# Tuning a nanobody against a Lactobacillaceae protein

The target was a copper amine oxidase-like N-terminal domain-containing protein from Lactobacillaceae, and the binder a 120-residue nanobody. All structures and outcomes here were computed, not measured.

Target sequence: MDFKNFKPYTLTSGPSTMTVSKSGVSFSQKSVIKLHKTRYARLLIDYKDKMVAVQEAEKDDENAAPFYNPKRKIITARWNYVDLVNSLANLMDWDTKKYTYRMDGKYIAEKKALVFDLKEHKILNK

Starting nanobody: DVQLVESGGGLVQPGGSLRLSCAASGDIFFFSRIGWYRQAPGKQRELVATISLLGKTNYADSVKGRFTISRDNAKNTVYLQMNSLRPEDTAVYYCNARRMSLFGPPEDYWGQGTLVTVSS

This is the structural model for those sequences.
């Protein structure tokens, strides 16, 4: 590791990703850390521009859903909602029975949100 | 263009039940929330029940335990099951859908309303 480029706060490796498969939507460790290990998050979908935002939220926020579970040993998050997978697949004409789709996210601090462009996906064969 | 069409209103006796339906012209899953408001004559429109994109429900105190909101994404339809109806539940019931965006203002879509009358 080159000490000139060492960034202690970035020792967690890997990109901030959202992955859509037949069984659900999962978020990488970096995604959860970028969202400050929020216990709750809201999902915003821009179906016109085909963008998804995952925004830090509180338990009592109207559109909040459980996100990070501190009882788990690893720092990841997963939404096991078949209707979410089906709706994203319909929007993007994805075949989630055969493929897995992964997007890199961009964090927008003023909105406390991680944004994923569904049009910029990588296809993972399974 | 989102269109919301309510149905299932009518006349019912106190203690009875009705099921309201709200059919949407687009995929209802893309709304941040969808639900029901009601307006009685001479009163302001008030929240009855909502269901969020990922299934979180919210109810007005006056209907908790009597009304149940549910969603069928395959049919693009949201339901309000109304049990133990009372005369004070008499109102026009409106379906509302809200789309939130990260940078723009929220957009609200309303149905035309369906009348529920609870009277002996």
């Amino acid at each position: 590791m080159d000490f000139k480029n060492f960034k202690p706060y970035t020792l967690t490796s890997g990109p901030s990703t959202m992955t859509v498969s037949k069984s659900g939507v999962s978020f990488s460790q970096k995604s959860v850390i970028k969202l400050h290990k929020t216990r709750y998050a809201r999902l915003l979908i821009d179906y016109k521009d085909k963008m998804v935002a995952v925004q830090e939220a509180e338990k009592d926020d109207e559109n909040a859903a459980p996100f990070y579970n501190p009882k788990r040993k690893i720092i990841t998050a997963r939404w096991n909602y078949v209707d979410l997978v089906n709706s994203l697949a319909n929007l993007m004409d994805w075949d989630t029975k055969k493929y897995t789709y992964r997007m890199d996210g961009k964090y927008i601090a003023e909105k406390k949100a991680l944004v994923f462009d569904l049009k910029e996906h990588k296809i993972l064969n399974k | 263009d989102v269109q919301l069409v309510e149905s299932g209103g009518g006349l019912v006796q106190p203690g009875g039940s009705l099921r309201l339906s709200c059919a949407a012209s687009g995929d209802i899953f893309f709304f941040s929330r969808i639900g029901w408001y009601r307006q009685a004559p001479g009163k302001q429109r008030e929240l009855v029940a909502t269901i969020s994109l990922l299934g979180k429900t919210n109810y007005a105190d006056s209907v908790k335990g009597r009304f149940t909101i549910s969603r069928d994404n395959a049919k693009n339809t949201v339901y309000l099951q109304m049990n133990s109806l009372r005369p004070e539940d008499t109102a026009v019931y409106y379906c509302n859908a809200r789309r939130m965006s990260l940078f723009g203002p929220p957009e609200d879509y309303w149905g035309q309303g369906t009348l529920v009358t609870v009277s002996s």

Numbering runs sequentially along each chain, without an antibody scheme.

The starting design engaged the target with all three binding loops. In CDR1, Phe29 and Phe30 lay against the target's Ile45 and a helical face including Ser87. CDR2 covered the target's Leu43 and Tyr81 and reached the loop around Asp61, while CDR3 rested on strands near Leu44. Each mutant was made from, and compared with, the best design up to then: the working design.

## 1. Tyrosine in place of Glu107

Glu107, in CDR3, had no lasting contact with the target. This mutant was predicted to be strongly affinity-reducing. It could not be placed on the target with confidence, and the contacts offered no explanation.

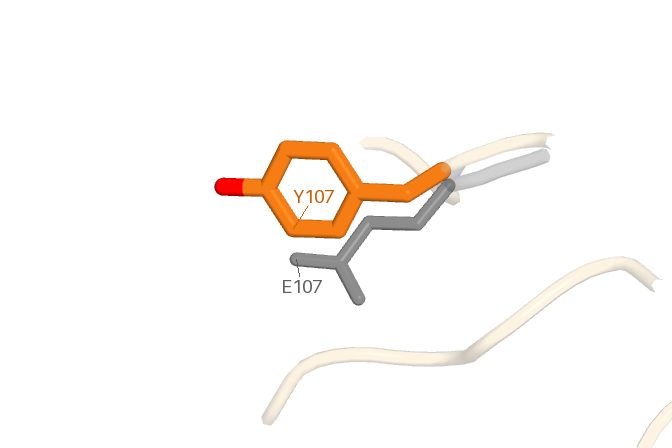
Tyrosine (orange) in place of Glu107 (gray), overlaid on the earlier pose, with no target residue (blue in close-ups) near enough to draw. In every panel, a dashed line is a polar contact in that particular model; some don't hold up in repeat predictions, and the text doesn't count them.

## 2. Tyrosine in place of Lys56

Lys56, in CDR2, hydrogen-bonded to the target's backbone at Lys59 and Asp61. After the substitution, the binder showed a loss in predicted affinity. Tyrosine leaned against the target's Ala65 and Pro66 instead, apparently a poor trade for those bonds.

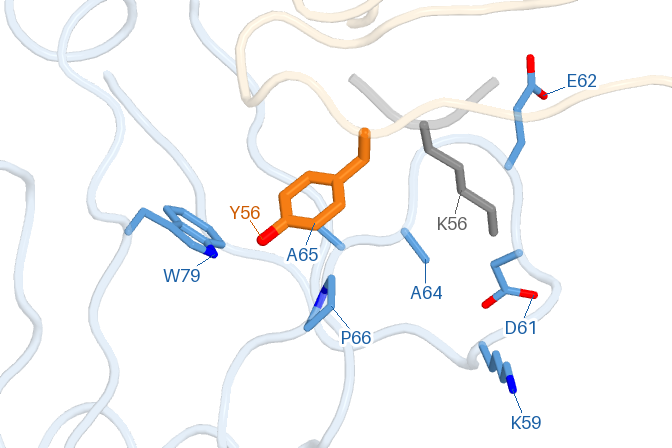
Tyrosine at 56, with target Lys59, Asp61, Ala65 and Pro66.

## 3. Tyrosine in place of Arg99

Arg99, in CDR3, lay against the target's Tyr47. The mutant's computed affinity came out even with the working design's. Tyrosine touched the target's Ile45 and Tyr47 and hydrogen-bonded to the backbone of both, so it seemed an adequate substitute. Arginine stayed.

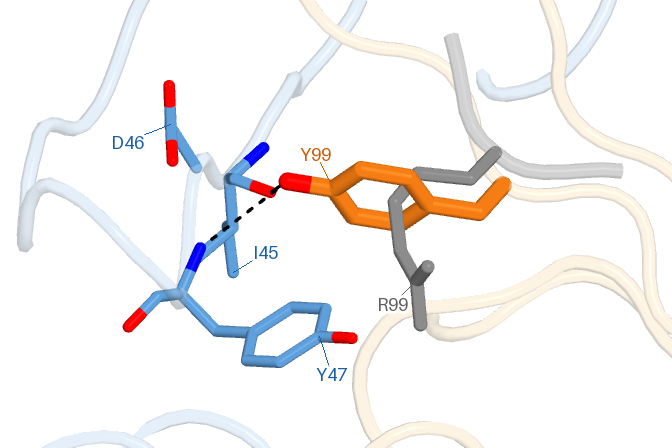
Tyrosine at 99, with target Ile45, Asp46 and Tyr47.

## 4. Asparagine in place of Ser32

Ser32, in CDR1, only grazed the target's Asn63. The substitution was predicted to be strongly affinity-enhancing, and it entered the working design. Asparagine hydrogen-bonded to the backbone of the target's Leu43. Its longer side chain probably reached a strand that serine could not.

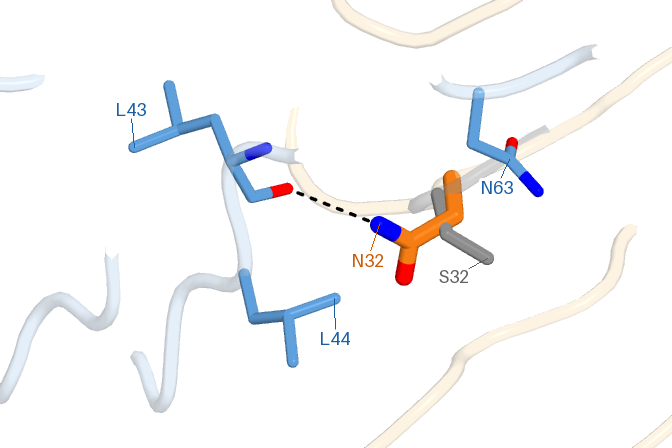
Asparagine at 32, with target Leu43, Leu44 and Asn63.

## 5. Serine in place of Arg99

Arg99 still rested against the target's Tyr47. With serine there, the binder showed a large loss in predicted affinity. Serine kept no consistent hold on the target. Since tyrosine had been tolerated, reach probably mattered more here than charge.

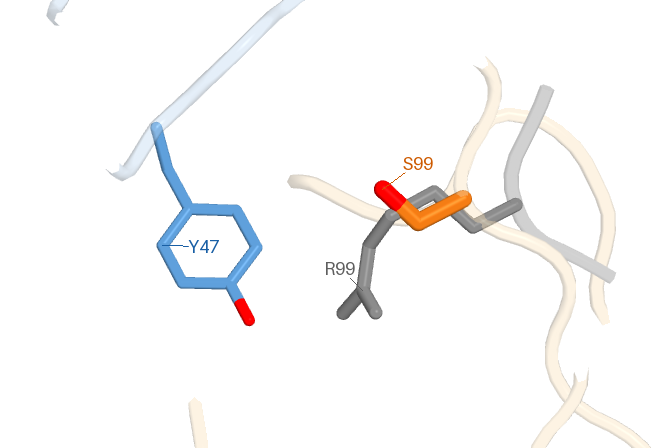
Serine at 99, with target Tyr47.

## 6. Phenylalanine in place of Leu102

CDR3's Leu102 nestled among the target's Leu44, Ala53, Lys111 and Ala113, its backbone hydrogen-bonding to Lys111. The mutant's computed affinity fell behind the working design's. The ring also reached the target's Ile108 and Val115, but the hydrogen bond disappeared, and the binder's Phe103 left Lys111. The extra bulk may have displaced the loop.

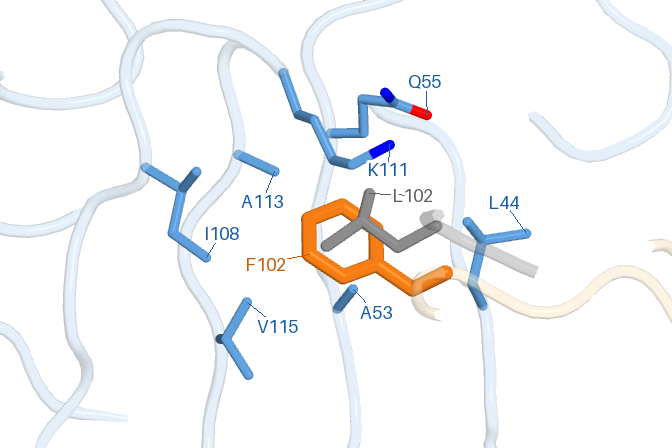
Phenylalanine at 102, with target Leu44, Ala53, Ile108, Lys111, Ala113 and Val115.

## 7. Glutamate in place of Lys56

Besides its backbone bonds, Lys56 now touched the target's Glu62. This mutant was predicted to be affinity-reducing. Glutamate merely brushed the target's Ala64, Ala65 and Pro66. It cannot donate hydrogen bonds to backbone carbonyls, and the acidic loop probably repelled it.

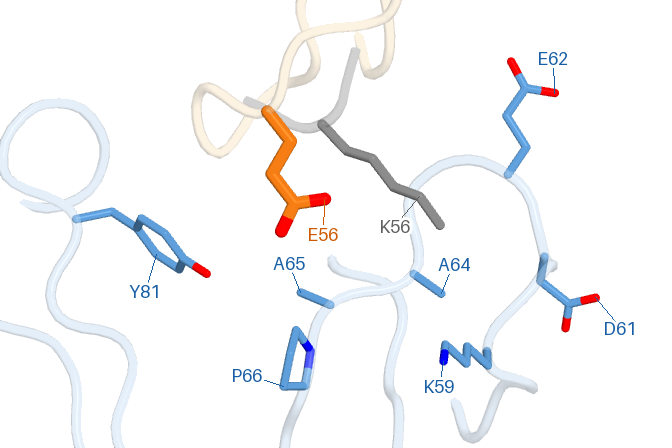
Glutamate at 56, with target Lys59, Asp61, Glu62 and Ala64 to Pro66.

## 8. Glutamate in place of Leu54

CDR2's Leu54 sat against the target's Leu43, Trp79, Tyr81 and Leu84. After the substitution, the binder showed a steep drop in predicted affinity. Glutamate touched only the target's Ala65 and Tyr81. This hydrophobic patch likely offered little to repay stripping water from a charge.

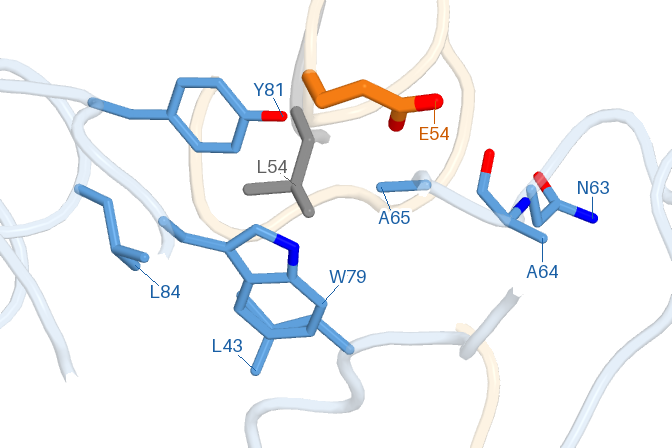
Glutamate at 54, with target Leu43, Ala65, Trp79, Tyr81 and Leu84.

## 9. Valine in place of Phe30

Phe30, in CDR1, spanned the target's Ile45, Tyr47, Ser87 and Leu91. The mutant's computed affinity trailed the working design's. Valine kept only Tyr47, and was presumably too short to bridge strand and helix.

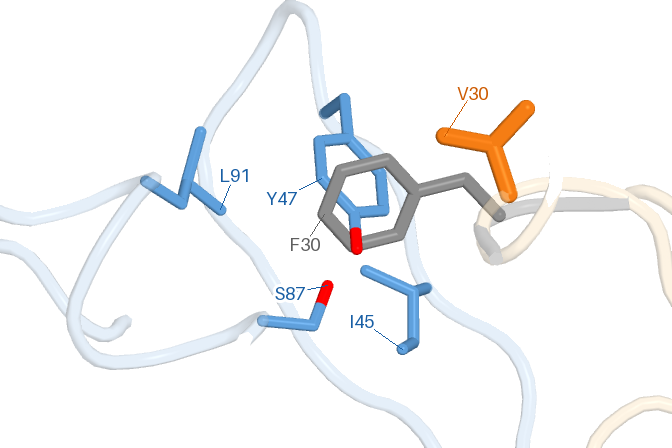
Valine at 30, with target Ile45, Tyr47, Ser87 and Leu91.

## 10. Histidine in place of Lys56

Lys56 still held the target's backbone at Lys59 and Asp61 and touched Glu62. Histidine was predicted to be affinity-reducing. It retained only the Glu62 contact. Like tyrosine and glutamate, it lost the backbone bonds, suggesting that this loop suited lysine's long, flexible, positive side chain.

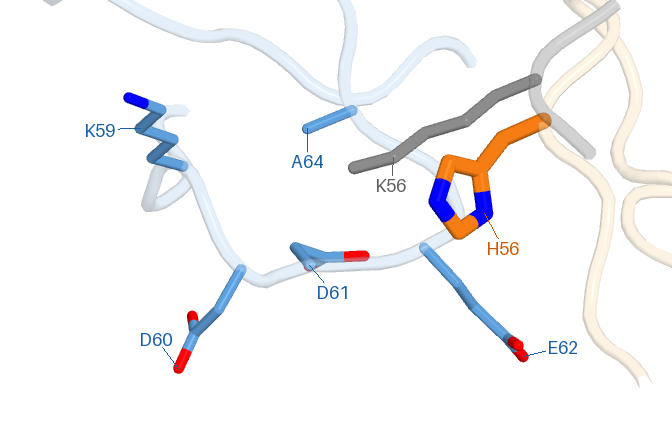
Histidine at 56, with target Lys59, Asp60, Asp61 and Glu62.

## 11. Isoleucine in place of Leu54

Leu54 remained against the target's Leu43, Trp79, Tyr81 and Leu84. With its isomer there, the binder showed a loss in predicted affinity. Isoleucine touched just the target's Ala65 and Tyr81. Hydrophobicity alone was apparently insufficient, and branching near the backbone may have spoiled the fit.

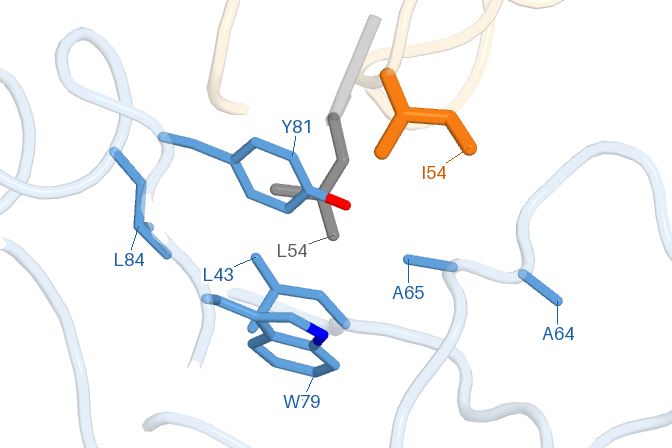
Isoleucine at 54, with target Leu43, Ala65, Trp79, Tyr81 and Leu84.

## 12. Phenylalanine in place of Leu54

Leu54 again began on the target patch around Leu43 and Trp79. The mutant's computed affinity came out ahead, and it became the working design. Phenylalanine gave up the target's Leu84 but kept Leu43, Trp79 and Tyr81, adding Ala64 and Ala65. A broad ring probably covered this aromatic patch better, holding Leu43 and Trp79 where glutamate and isoleucine had not.

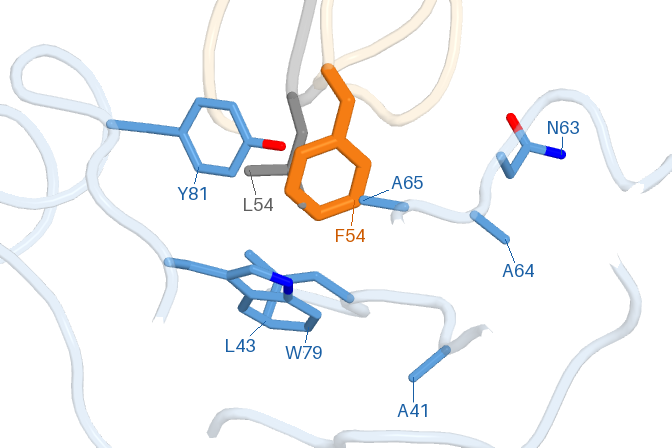
Phenylalanine at 54, with target Leu43, Ala64, Ala65, Trp79 and Tyr81.

## 13. Glutamate in place of Met100

CDR3's Met100 lay against the target's Arg42 and Asn63. The substitution was predicted to be affinity-neutral and was not kept. Glutamate only skimmed the target's Arg42 and Leu44, while the binder's Glu107 gained a salt bridge to the target's Lys48. These changes may have offset each other.

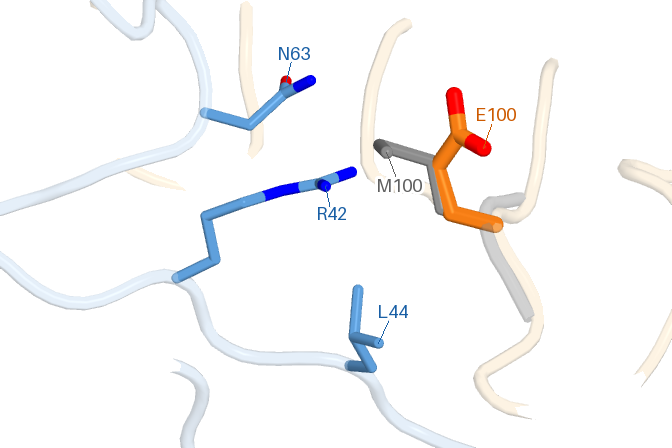
Glutamate at 100, with target Arg42, Leu44 and Asn63.

## 14. Methionine in place of Ile34

Ile34, in CDR1, made no persistent target contact. After the substitution, the binder showed a loss in predicted affinity. Methionine made none either, but the binder's Asp27 lost a hydrogen bond to the target's Ser87, and its Phe29 left the target's Asp83 and Leu84. Ile34 may have supported the loop from within.

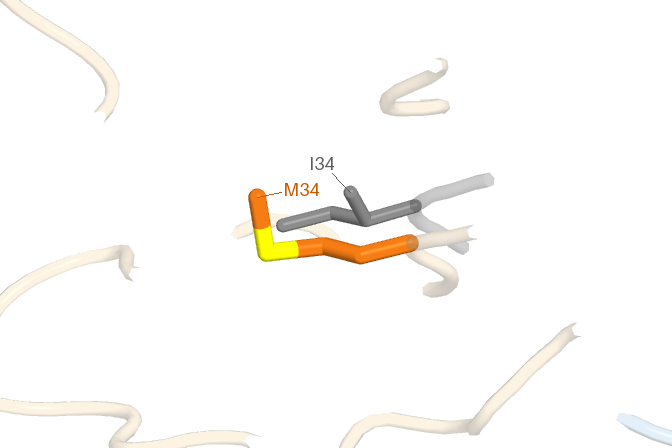
Methionine at 34, with no target residue near enough to draw.

## 15. Tyrosine in place of Arg33

CDR1's Arg33 formed a salt bridge with the target's Glu62. The mutant's computed affinity came out level, so arginine stayed. Tyrosine settled against the target's Asn63, and the binder's Phe29, Phe31 and Asn32 gained contacts, perhaps compensating for the missing bridge.

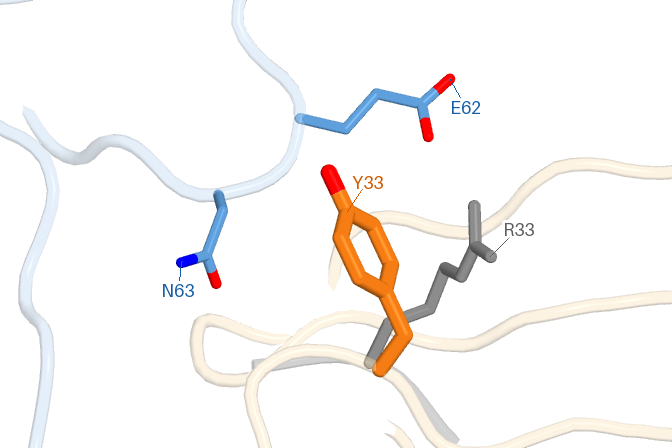
Tyrosine at 33, with target Glu62 and Asn63.

## 16. Leucine in place of Phe29

Phe29, in CDR1, rested on the target's Asp83, Leu84 and Ser87. This mutant was predicted to be affinity-enhancing and became the working design. Leucine exchanged Leu84 for the target's Tyr81, which also gained hydrogen bonds with the binder's Leu53 backbone and framework Arg71. The smaller side chain may have let the binder settle around that tyrosine.

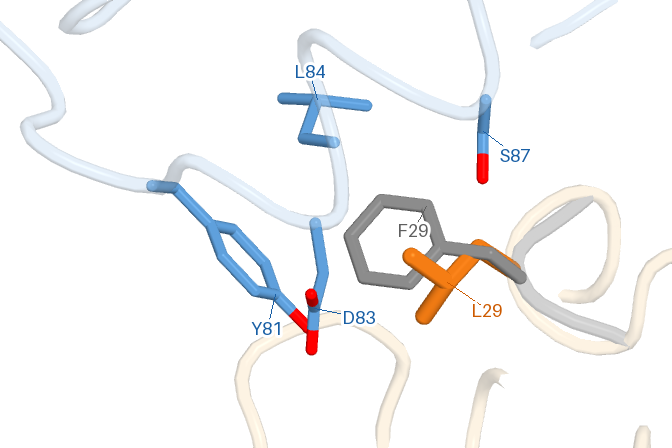
Leucine at 29, with target Tyr81, Asp83, Leu84 and Ser87.

## 17. Lysine in place of Ser101

CDR3's Ser101 lightly touched the target's Leu44. With lysine there, the binder showed parity in predicted affinity, and serine stayed. Lysine's contact was equally faint, suggesting a position at the interface's edge.

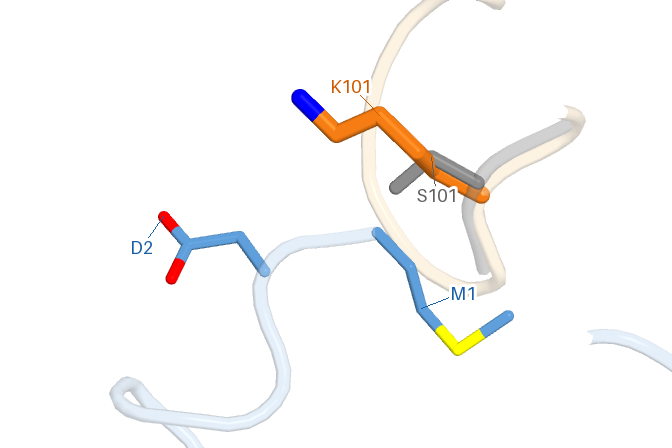
Lysine at 101, with target Met1 and Asp2.

## 18. Glutamine in place of Phe103

CDR3's Phe103 leaned on the target's Ile108 and Lys111. The mutant's computed affinity came out even, leaving the working design unchanged. Glutamine only grazed Lys111, so the ring's contacts probably contributed little.

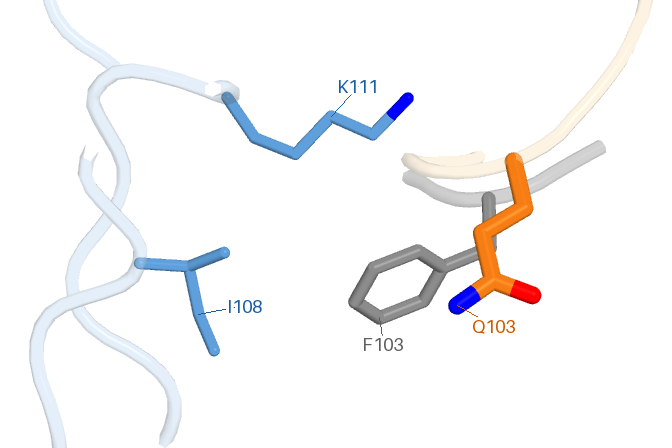
Glutamine at 103, with target Ile108 and Lys111.

## What this target wants

The best design carried asparagine in place of Ser32, phenylalanine in place of Leu54 and leucine in place of Phe29. It was predicted to bind far better than the start, with a confidently modelled interface.

Final nanobody: DVQLVESGGGLVQPGGSLRLSCAASGDILFFNRIGWYRQAPGKQRELVATISLFGKTNYADSVKGRFTISRDNAKNTVYLQMNSLRPEDTAVYYCNARRMSLFGPPEDYWGQGTLVTVSS

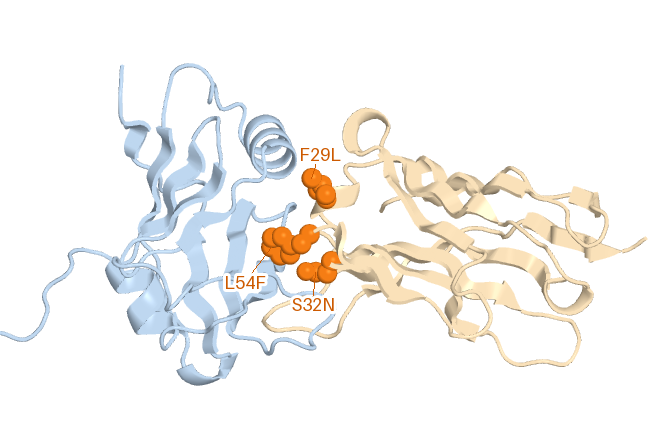
The final complex, with the target pale blue, the binder pale orange and the substituted side chains as orange spheres.

The predictions favored a hydrophobic center with well-placed hydrogen bonds. On the binder, that meant phenylalanine at 54 over the target's Leu43, Trp79 and Tyr81, phenylalanine at 30 between strand and helix, and leucine rather than a ring at 29 and 102. Asparagine at 32 and lysine at 56 supplied bonds to the target's backbone. Position 99 needed a side chain long enough to reach the target's Tyr47, while 33, 100, 101 and 103 each tolerated the one replacement tried.

The predictions argued against negative charge at 54 or 56, rings at 56, isoleucine at 54 and small residues at 30 or 99. They also favored leaving the binder's Ile34 and Glu107 alone: even without a steady hold on the target, a residue could be costly to replace.